The target was the dTTP/UTP pyrophosphatase from Lactobacillaceae.

Target sequence: MSLILASSSPRRQELLRRITTNFESIPARVSEHINEPLAPAQHVQTLAARKGNAISAQYPTATVLSADTVVSFREQIFGKPKSLAAARATLNLLQGQTHQVYTAVWLKRPQQEIQQRVVRTDVTFLSLTAHQIERYLSTDEYRDKAGAYGIQGYGGLLIKAITGDCYNVMGLPITVVSELLAGDELFLD

Starting nanobody (VHH), numbered sequentially along the chain: EVQLVESGGRLVRTGGSLRLSCAASGLTDRYYILSWFRQAPGKEREVVADISSSGGATWHADFVKGRFTISRDNAKNTVYLQMNSLKPEDTAVYYCARSYLVRGRPLYHWGQGTQVTVSS

Predicted structure:
């Protein structure tokens, strides 16, 4: 089977390996700029499709899987922080609150219709003191993460509760991907 | 009252180095962030680098990564921007800033700025 993951994310690669080890990772070279604000679900659908279509065009005989993930709170989308001050502001906003993580999954098999799914997970943060936020920021973990945190590392210490697929928070909703790729088999290896 | 005074801006040649200083006073909070921003002619201010009050957290914009380093001297309440391998596109007014939050949104106290000019 020729499967391409249209992502350079190490976390998505690791998560996909729970379903299959037989894939190549080839990131799409496309703009992720969106001129007008979209609702979080539309935003991730648009970007996952853009990345997937670009890779499918280059490799028309391969199965292509792409994804896009955002953190959302009160209709605002939080990407990777553009500064330490922005990261601190984001964590101050999210502490003690429930925010949402959306991931779109986009799959194209040769000669088949595109399959898409959007998965939402609710994440509730602990109430955090200024000192705890400072300690987390000092780990440097925040800088390449949507919403200024990552659940797999120290960011797990910020989380009180998760409702929904926790792997979605890591960037790939593996139960949905398992259904799309493997159906009744659960995994392919 | 928060006061931020920048110094060290001058004319330098392409490939040269320069260190900017920001003397900070009136910072009463235990946890705060000091930043360097820059504003080139006809452009908006953009963040260059951040440092936490402890010095334990730093951040640098991608366009200066590997060339500029933010640091601080807690004893002098002074923040520095070491600028190496300067390019003409680094020409700008550089501002020291201190962030604070209003209803979760960052706002800034600004210094007066110091001019950096990088010649061919």
């Amino acid at each position: 089977m020729s499967l391409i993951l249209a992502s350079s994310s190490p976390r998505r690669q690791e998560l996909l390996r729970r379903i299959t080890t037989n894939f190549e990772s080839i990131p799409a070279r496309v703009s992720e700029h969106i001129n007008e604000p979209l609702a979080p679900a539309q935003h991730v659908q648009t970007l996952a499709a853009r990345k997937g279509n670009a890779i499918s065009a280059q490799y028309p005989t391969a199965t292509v899987l792409s994804a896009d993930t955002v953190v959302s709170f009160r209709e605002q989308i939080f990407g990777k922080p553009k500064s330490l001050a922005a990261a601190r502001a984001t964590l101050n906003l999210l502490q003690g609150q429930t925010h949402q993580v959306y991931t779109a999954v986009w799959l194209k098999r040769p000669q088949q219709e595109i399959q898409q799914r959007v998965v939402r997970t609710d994440v509730t943060f602990l109430s955090l003191t200024a000192h705890q936020i400072e300690r987390y920021l000092s780990t440097d973990e925040y800088r390449d993460k949507a919403g200024a945190y990552g659940i797999q590392g120290y960011g797990g210490l910020l989380i009180k509760a998760i409702t929904g697929d926790c792997y979605n928070v890591m960037g790939l909703p593996i139960t949905v991907v398992s259904e799309l790729l493997a159906g009744d088999e659960l995994f392919l290896d | 009252e928060v006061q931020l005074v920048e110094s060290g801006g001058r004319l330098v040649r392409t490939g040269g180095s320069l260190r900017l200083s920001c003397a900070a006073s009136g910072l009463t909070d235990r946890y705060y962030i000091l930043s360097w921003f820059r504003q080139a002619p006809g452009k908006e201010r953009e963040v260059v680098a951040d440092i936490s009050s402890s010095g334990g957290a730093t951040w640098h914009a991608d366009f200066v990564k590997g060339r500029f380093t933010i640091s601080r001297d807690n004893a002098k309440n002074t923040v520095y921007l070491q600028m190496n391998s300067l390019k003409p596109e680094d020409t700008a007014v550089y501002y020291c800033a201190r962030s604070y939050l209003v209803r979760g949104r960052p706002l800034y106290h600004w210094g007066q700025g110091t001019q950096v000019t990088v010649s061919s």

All structures and effects on binding described here were computed, and none was measured.

## Variant 1: Y108K

The edit Y108K placed a lysine in the binder's CDR3, where Tyr108 had only grazed Ala85 of the target. It was predicted to be strongly deleterious, and the starting sequence remained the working design. The variant could not be placed reliably on the target. So slight a contact did not explain the loss, although the aromatic ring may have supported the conformation of CDR3 in a way that a flexible, charged side chain could not.

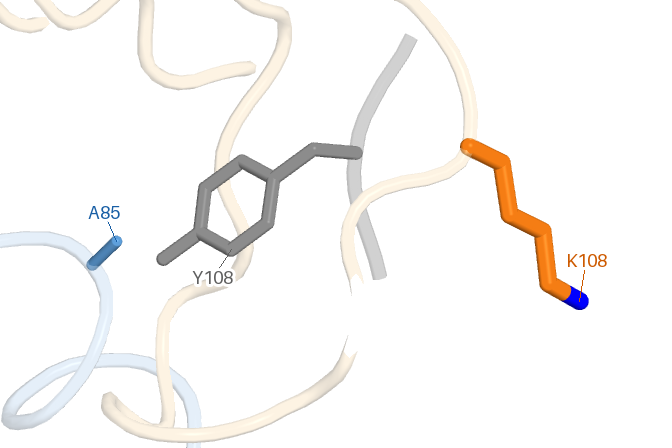
The Y108K edit beside target Ala85, with the old side chain in gray, the new one in orange and the target in blue. Dashes in these pictures mark polar contacts in a single prediction; the text goes by what most predictions agree on, which may be fewer bonds.

## Variant 2: S52D

In CDR2, S52D replaced a serine that formed a hydrogen bond with target Glu134. Predicted affinity decreased sharply, and the edit was discarded. No dependable model of the complex emerged. Aspartate probably brought a negative charge close to the glutamate's own, turning a compatible pairing into a repulsive one.

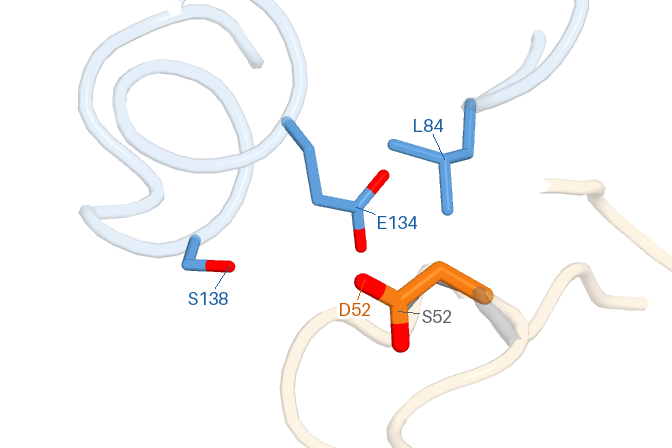
The S52D edit with target Leu84, Glu134 and Ser138.

## Variant 3: G55F

The edit G55F added an aromatic side chain to CDR2 at a glycine that had no consistent contact with the target. The variant scored above the working design and took its place. Phe55 lay against target His131, Glu134, Arg135 and Ser138, while binder Ala57 lost its contact with target Leu137. The gain probably came from covering more of this helix, since even polar and charged residues offer carbon-rich surfaces on which a ring can rest.

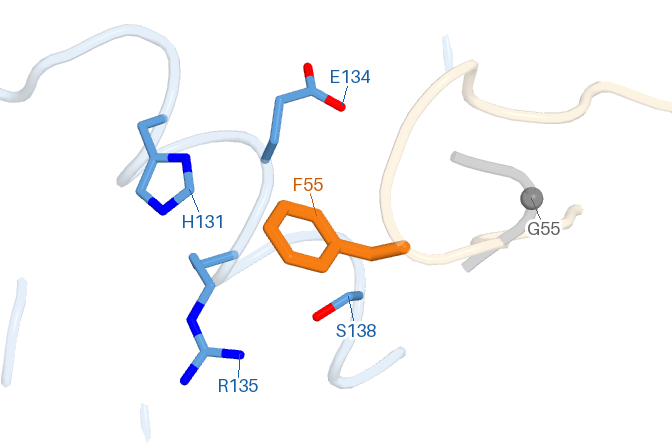
The G55F edit with target His131, Glu134, Arg135 and Ser138.

## Variant 4: W59E

Trp59 of CDR2, which rested against target Lys82, Ser83 and Leu84, was exchanged for glutamate in W59E. This variant was far inferior by the score and was not retained. Glu59 touched target Ser83, Leu84 and Arg143, forming a salt bridge with the arginine and a hydrogen bond with target Tyr142. Binder Asp50 also gained packing against target Ser83. These additions apparently could not replace the broad indole surface, perhaps because a carboxylate is costly to withdraw from water.

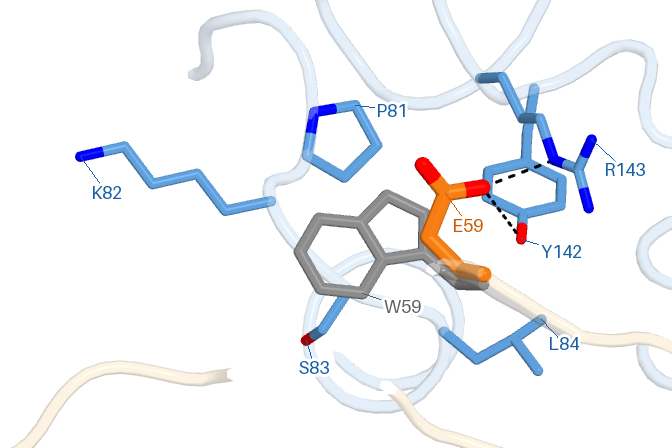
The W59E edit with target Lys82, Ser83, Leu84, Tyr142 and Arg143.

## Variant 5: S54T

The edit S54T added a methyl group to Ser54 of CDR2, another hydrogen-bond partner of target Glu134. It was predicted to be neutral, leaving the working design unchanged. Thr54 only brushed the glutamate, and the hydrogen bond from binder Ser52 also disappeared. This suggested that neither serine's bond contributed much on balance.

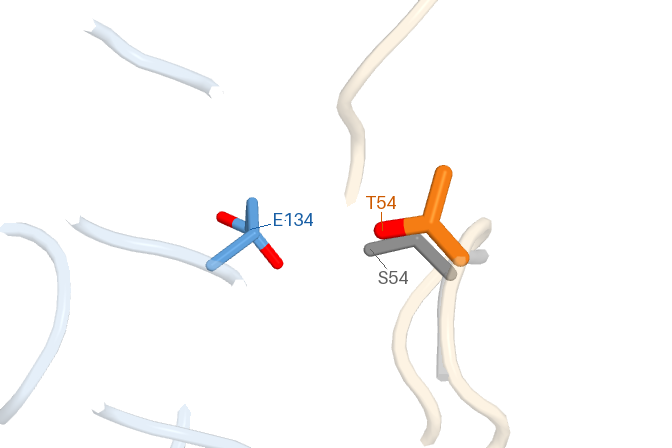
The S54T edit beside target Glu134.

## Variant 6: I33M

In CDR1, I33M altered an isoleucine seated against target Leu84, Ala85 and Arg88. The variant scored far below the working design and was set aside. Its position on the target was uncertain. Because methionine is also nonpolar, the result suggested that the compact, branched shape of isoleucine mattered as well as its hydrophobicity.

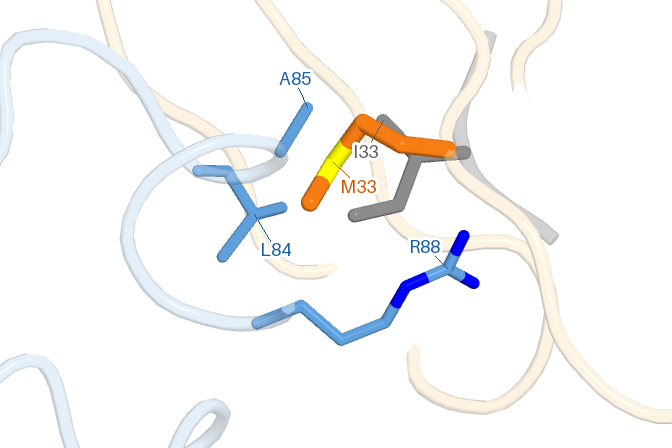
The I33M edit with target Leu84, Ala85 and Arg88.

## Variant 7: I51F

The edit I51F enlarged a CDR2 residue that made only marginal contact with target Leu84. Predicted affinity was essentially unchanged, and isoleucine was kept. Phe51 had no persistent target contact, although binder Ser54 now packed against target Glu134, and binder Trp59 against target Tyr142. The side chain at position 51 therefore seemed to have little direct role in recognition.

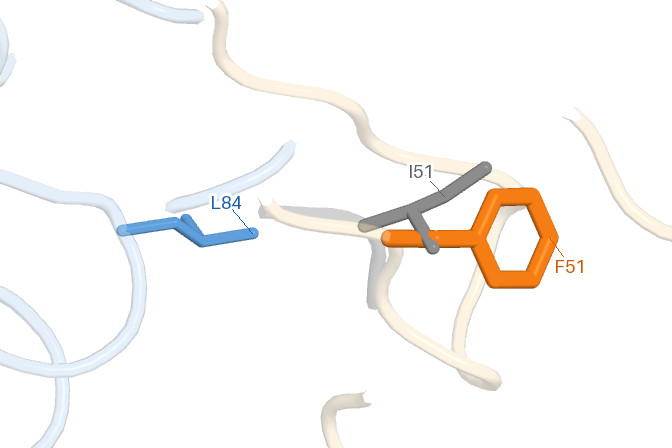
The I51F edit with target Leu84.

## Variant 8: D50L

Asp50 of CDR2, replaced by leucine in D50L, had touched target Leu84 and formed hydrogen bonds with the backbone of both Leu84 and Ala85. The variant was predicted to bind much more weakly and was dropped. It yielded no reliable binding arrangement. Backbone NH groups at the start of a helix lack partners within that helix, so a carboxylate probably suited this site, whereas leucine could accept no hydrogen bonds.

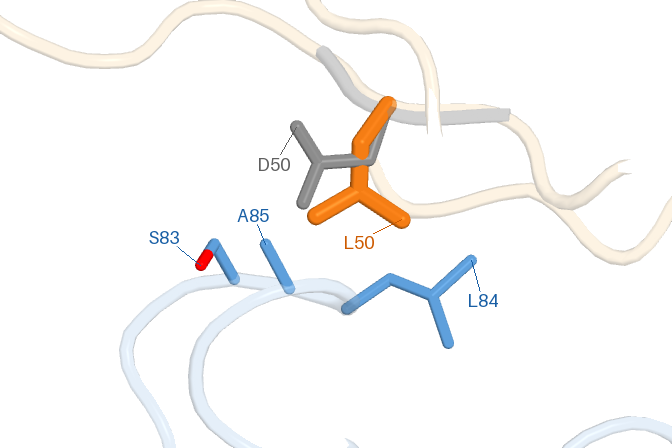
The D50L edit with target Ser83, Leu84 and Ala85.

## Variant 9: I33D

The edit I33D introduced a negative charge where binder Ile33 met target Leu84, Ala85 and Arg88. It was predicted to be highly deleterious and was not carried forward. The complex could not be modelled with confidence. Any attraction to the arginine was presumably outweighed by lost nonpolar packing and the cost of burying a charge.

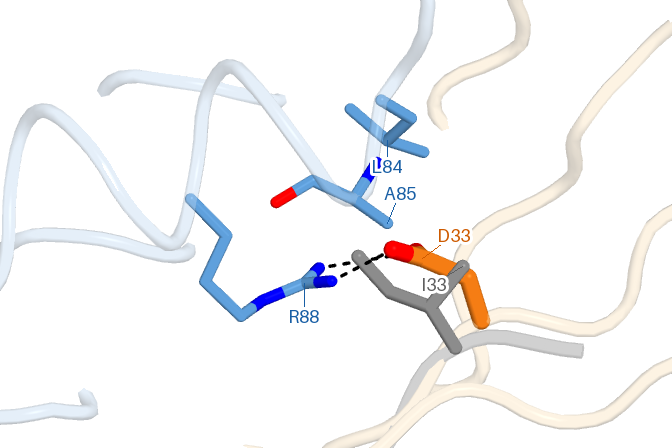
The I33D edit with target Leu84, Ala85 and Arg88.

## Variant 10: Y100F

In CDR3, Y100F removed the hydroxyl from a tyrosine that lightly touched target Arg88. The variant scored about level with the working design, which was retained. Phe100 made the same glancing contact, implying that the hydroxyl was dispensable.

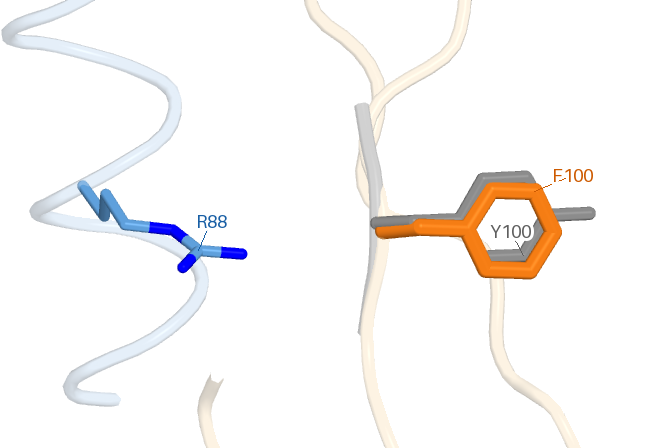
The Y100F edit beside target Arg88.

## Variant 11: P106W

The edit P106W substituted tryptophan for a CDR3 proline that sat against target Ala89. Predicted affinity decreased greatly, so proline stayed. No well-defined complex was obtained. The indole may have been too bulky to fit against the helix, or the loop may have depended on proline's backbone constraint.

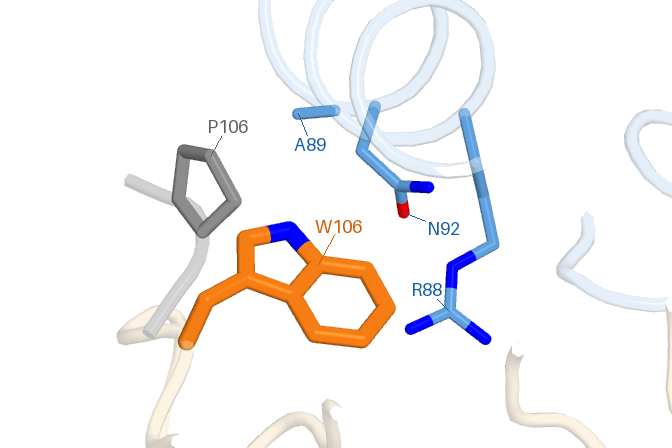
The P106W edit with target Arg88, Ala89 and Asn92.

## Variant 12: I33Y

With I33Y, an aromatic ring replaced the binder isoleucine adjoining target Leu84, Ala85 and Arg88. The variant was markedly inferior by the score and was discarded. Its binding mode was unresolved, but crowding was a plausible cause. Together with the methionine and aspartate variants, it pointed to a site closely matched to the size and shape of isoleucine.

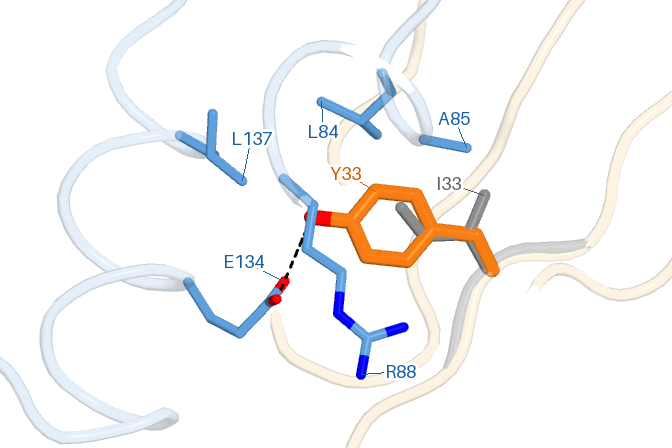
The I33Y edit with target Leu84, Ala85, Arg88, Glu134 and Leu137.

## Variant 13: S54A

The edit S54A removed the hydroxyl through which binder Ser54 bonded to target Glu134. It was predicted to be beneficial and joined G55F in the working design. Ala54 packed against the same glutamate. An exposed hydrogen bond competes with water, so simple packing may have been worth more here. Threonine, by comparison, had lost the bond while making little contact in return.

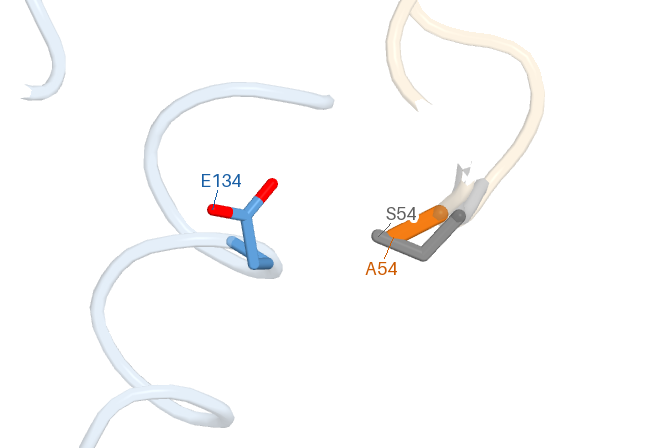
The S54A edit beside target Glu134.

## Variant 14: F55Q

Binder Phe55, which covered target His131, Glu134, Arg135 and Ser138, became glutamine in F55Q. The variant scored far below the working design, and phenylalanine was kept. No trustworthy placement on the target was found. Although these target residues were polar, a flexible amide appeared to be a poor substitute for a flat, nonpolar ring.

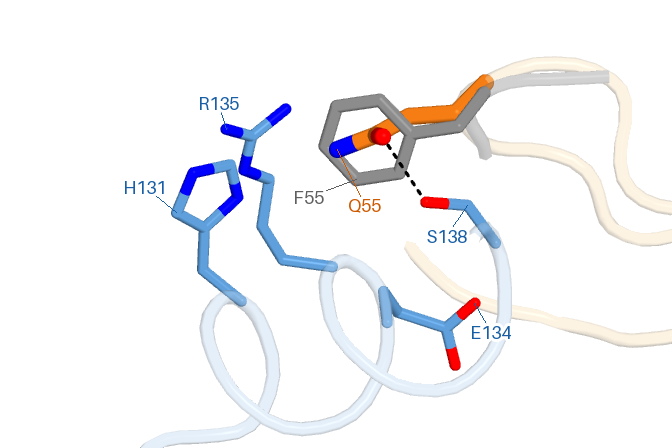
The F55Q edit with target His131, Glu134, Arg135 and Ser138.

## Variant 15: Y32D

In CDR1, Y32D put an acidic residue in place of a tyrosine that scarcely reached target Arg88. The edit was predicted to be neutral and was not adopted. Asp32 likewise only skimmed the arginine and formed no salt bridge, consistent with a tolerant position at the edge of the interface.

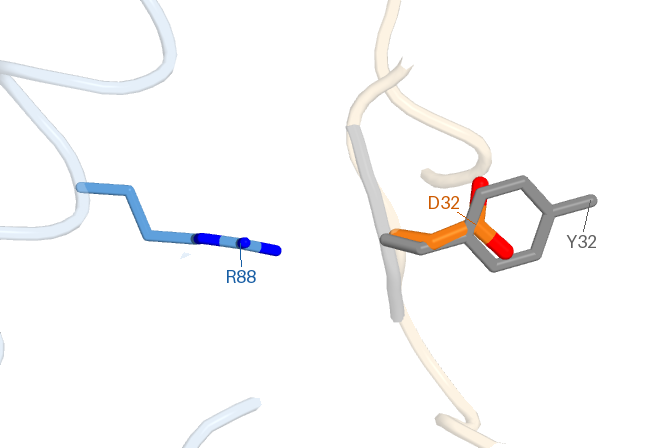
The Y32D edit beside target Arg88.

## Variant 16: A54Y

The edit A54Y enlarged the CDR2 alanine that lay against target Glu134. The variant was predicted to bind more tightly and became the working design. Tyr54 rested against target His131 instead, and binder Ala57 gained contact with target Ser138. Hydrogen bonds were lost between binder Asp50 and target Ser83, and between binder Ser52 and target Glu134. Aromatic packing against the histidine probably outweighed these losses.

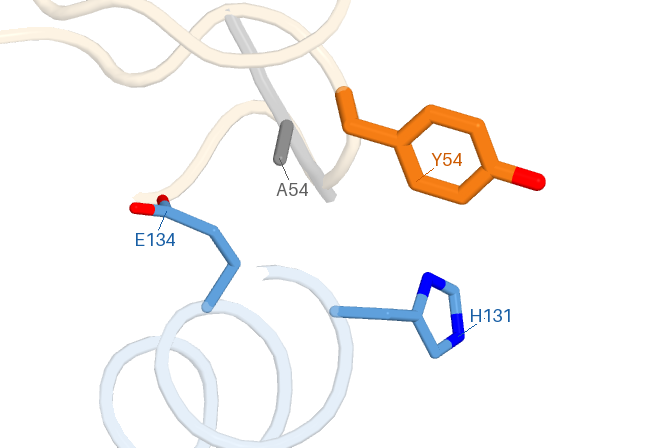
The A54Y edit with target His131 and Glu134.

## The resulting design

The best design overall carried S54Y/G55F and scored far above the starting nanobody, with a confidently modelled interface.

Final sequence: EVQLVESGGRLVRTGGSLRLSCAASGLTDRYYILSWFRQAPGKEREVVADISSYFGATWHADFVKGRFTISRDNAKNTVYLQMNSLKPEDTAVYYCARSYLVRGRPLYHWGQGTQVTVSS

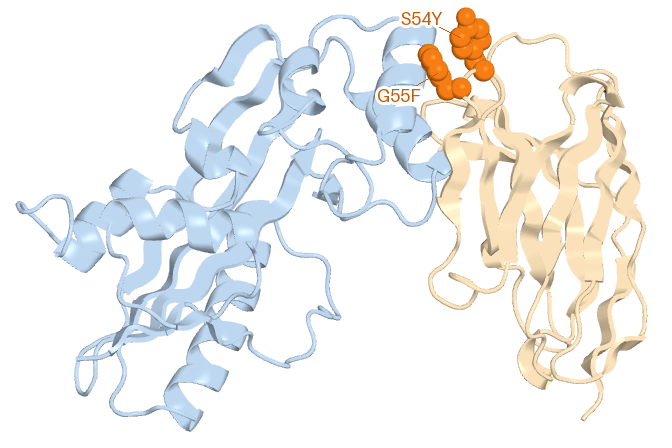
The whole final complex, with the target in pale blue, the binder in pale orange and the S54Y/G55F side chains as orange spheres.

The predictions favored a binder that engaged two target helices in different ways. Around target Leu84 to Arg88, they favored a close fit: branched, nonpolar Ile33, an Asp50 carboxylate bonded to the target backbone, and the broad ring of Trp59 extending over the preceding loop. Binder Pro106 was preferred to tryptophan farther along this helix, and Tyr108 to lysine despite its slight contact. On the helix spanning target His131 to Ser138, they favored aromatic packing from binder Tyr54 and Phe55, while the serine hydrogen bonds to target Glu134 appeared expendable. Binder Tyr31 bridged the two helices, and Val47, Ala57, Thr58 and Leu101 completed the interface, but none of these was varied.

Binder positions 32, 51 and 100 tolerated the edits tried without predicted benefit. The predictions argued against reshaping Ile33, making position 50 nonpolar, placing an acid at position 52 beside target Glu134, or exchanging the rings at positions 55 and 59 for polar side chains, even when a new salt bridge resulted.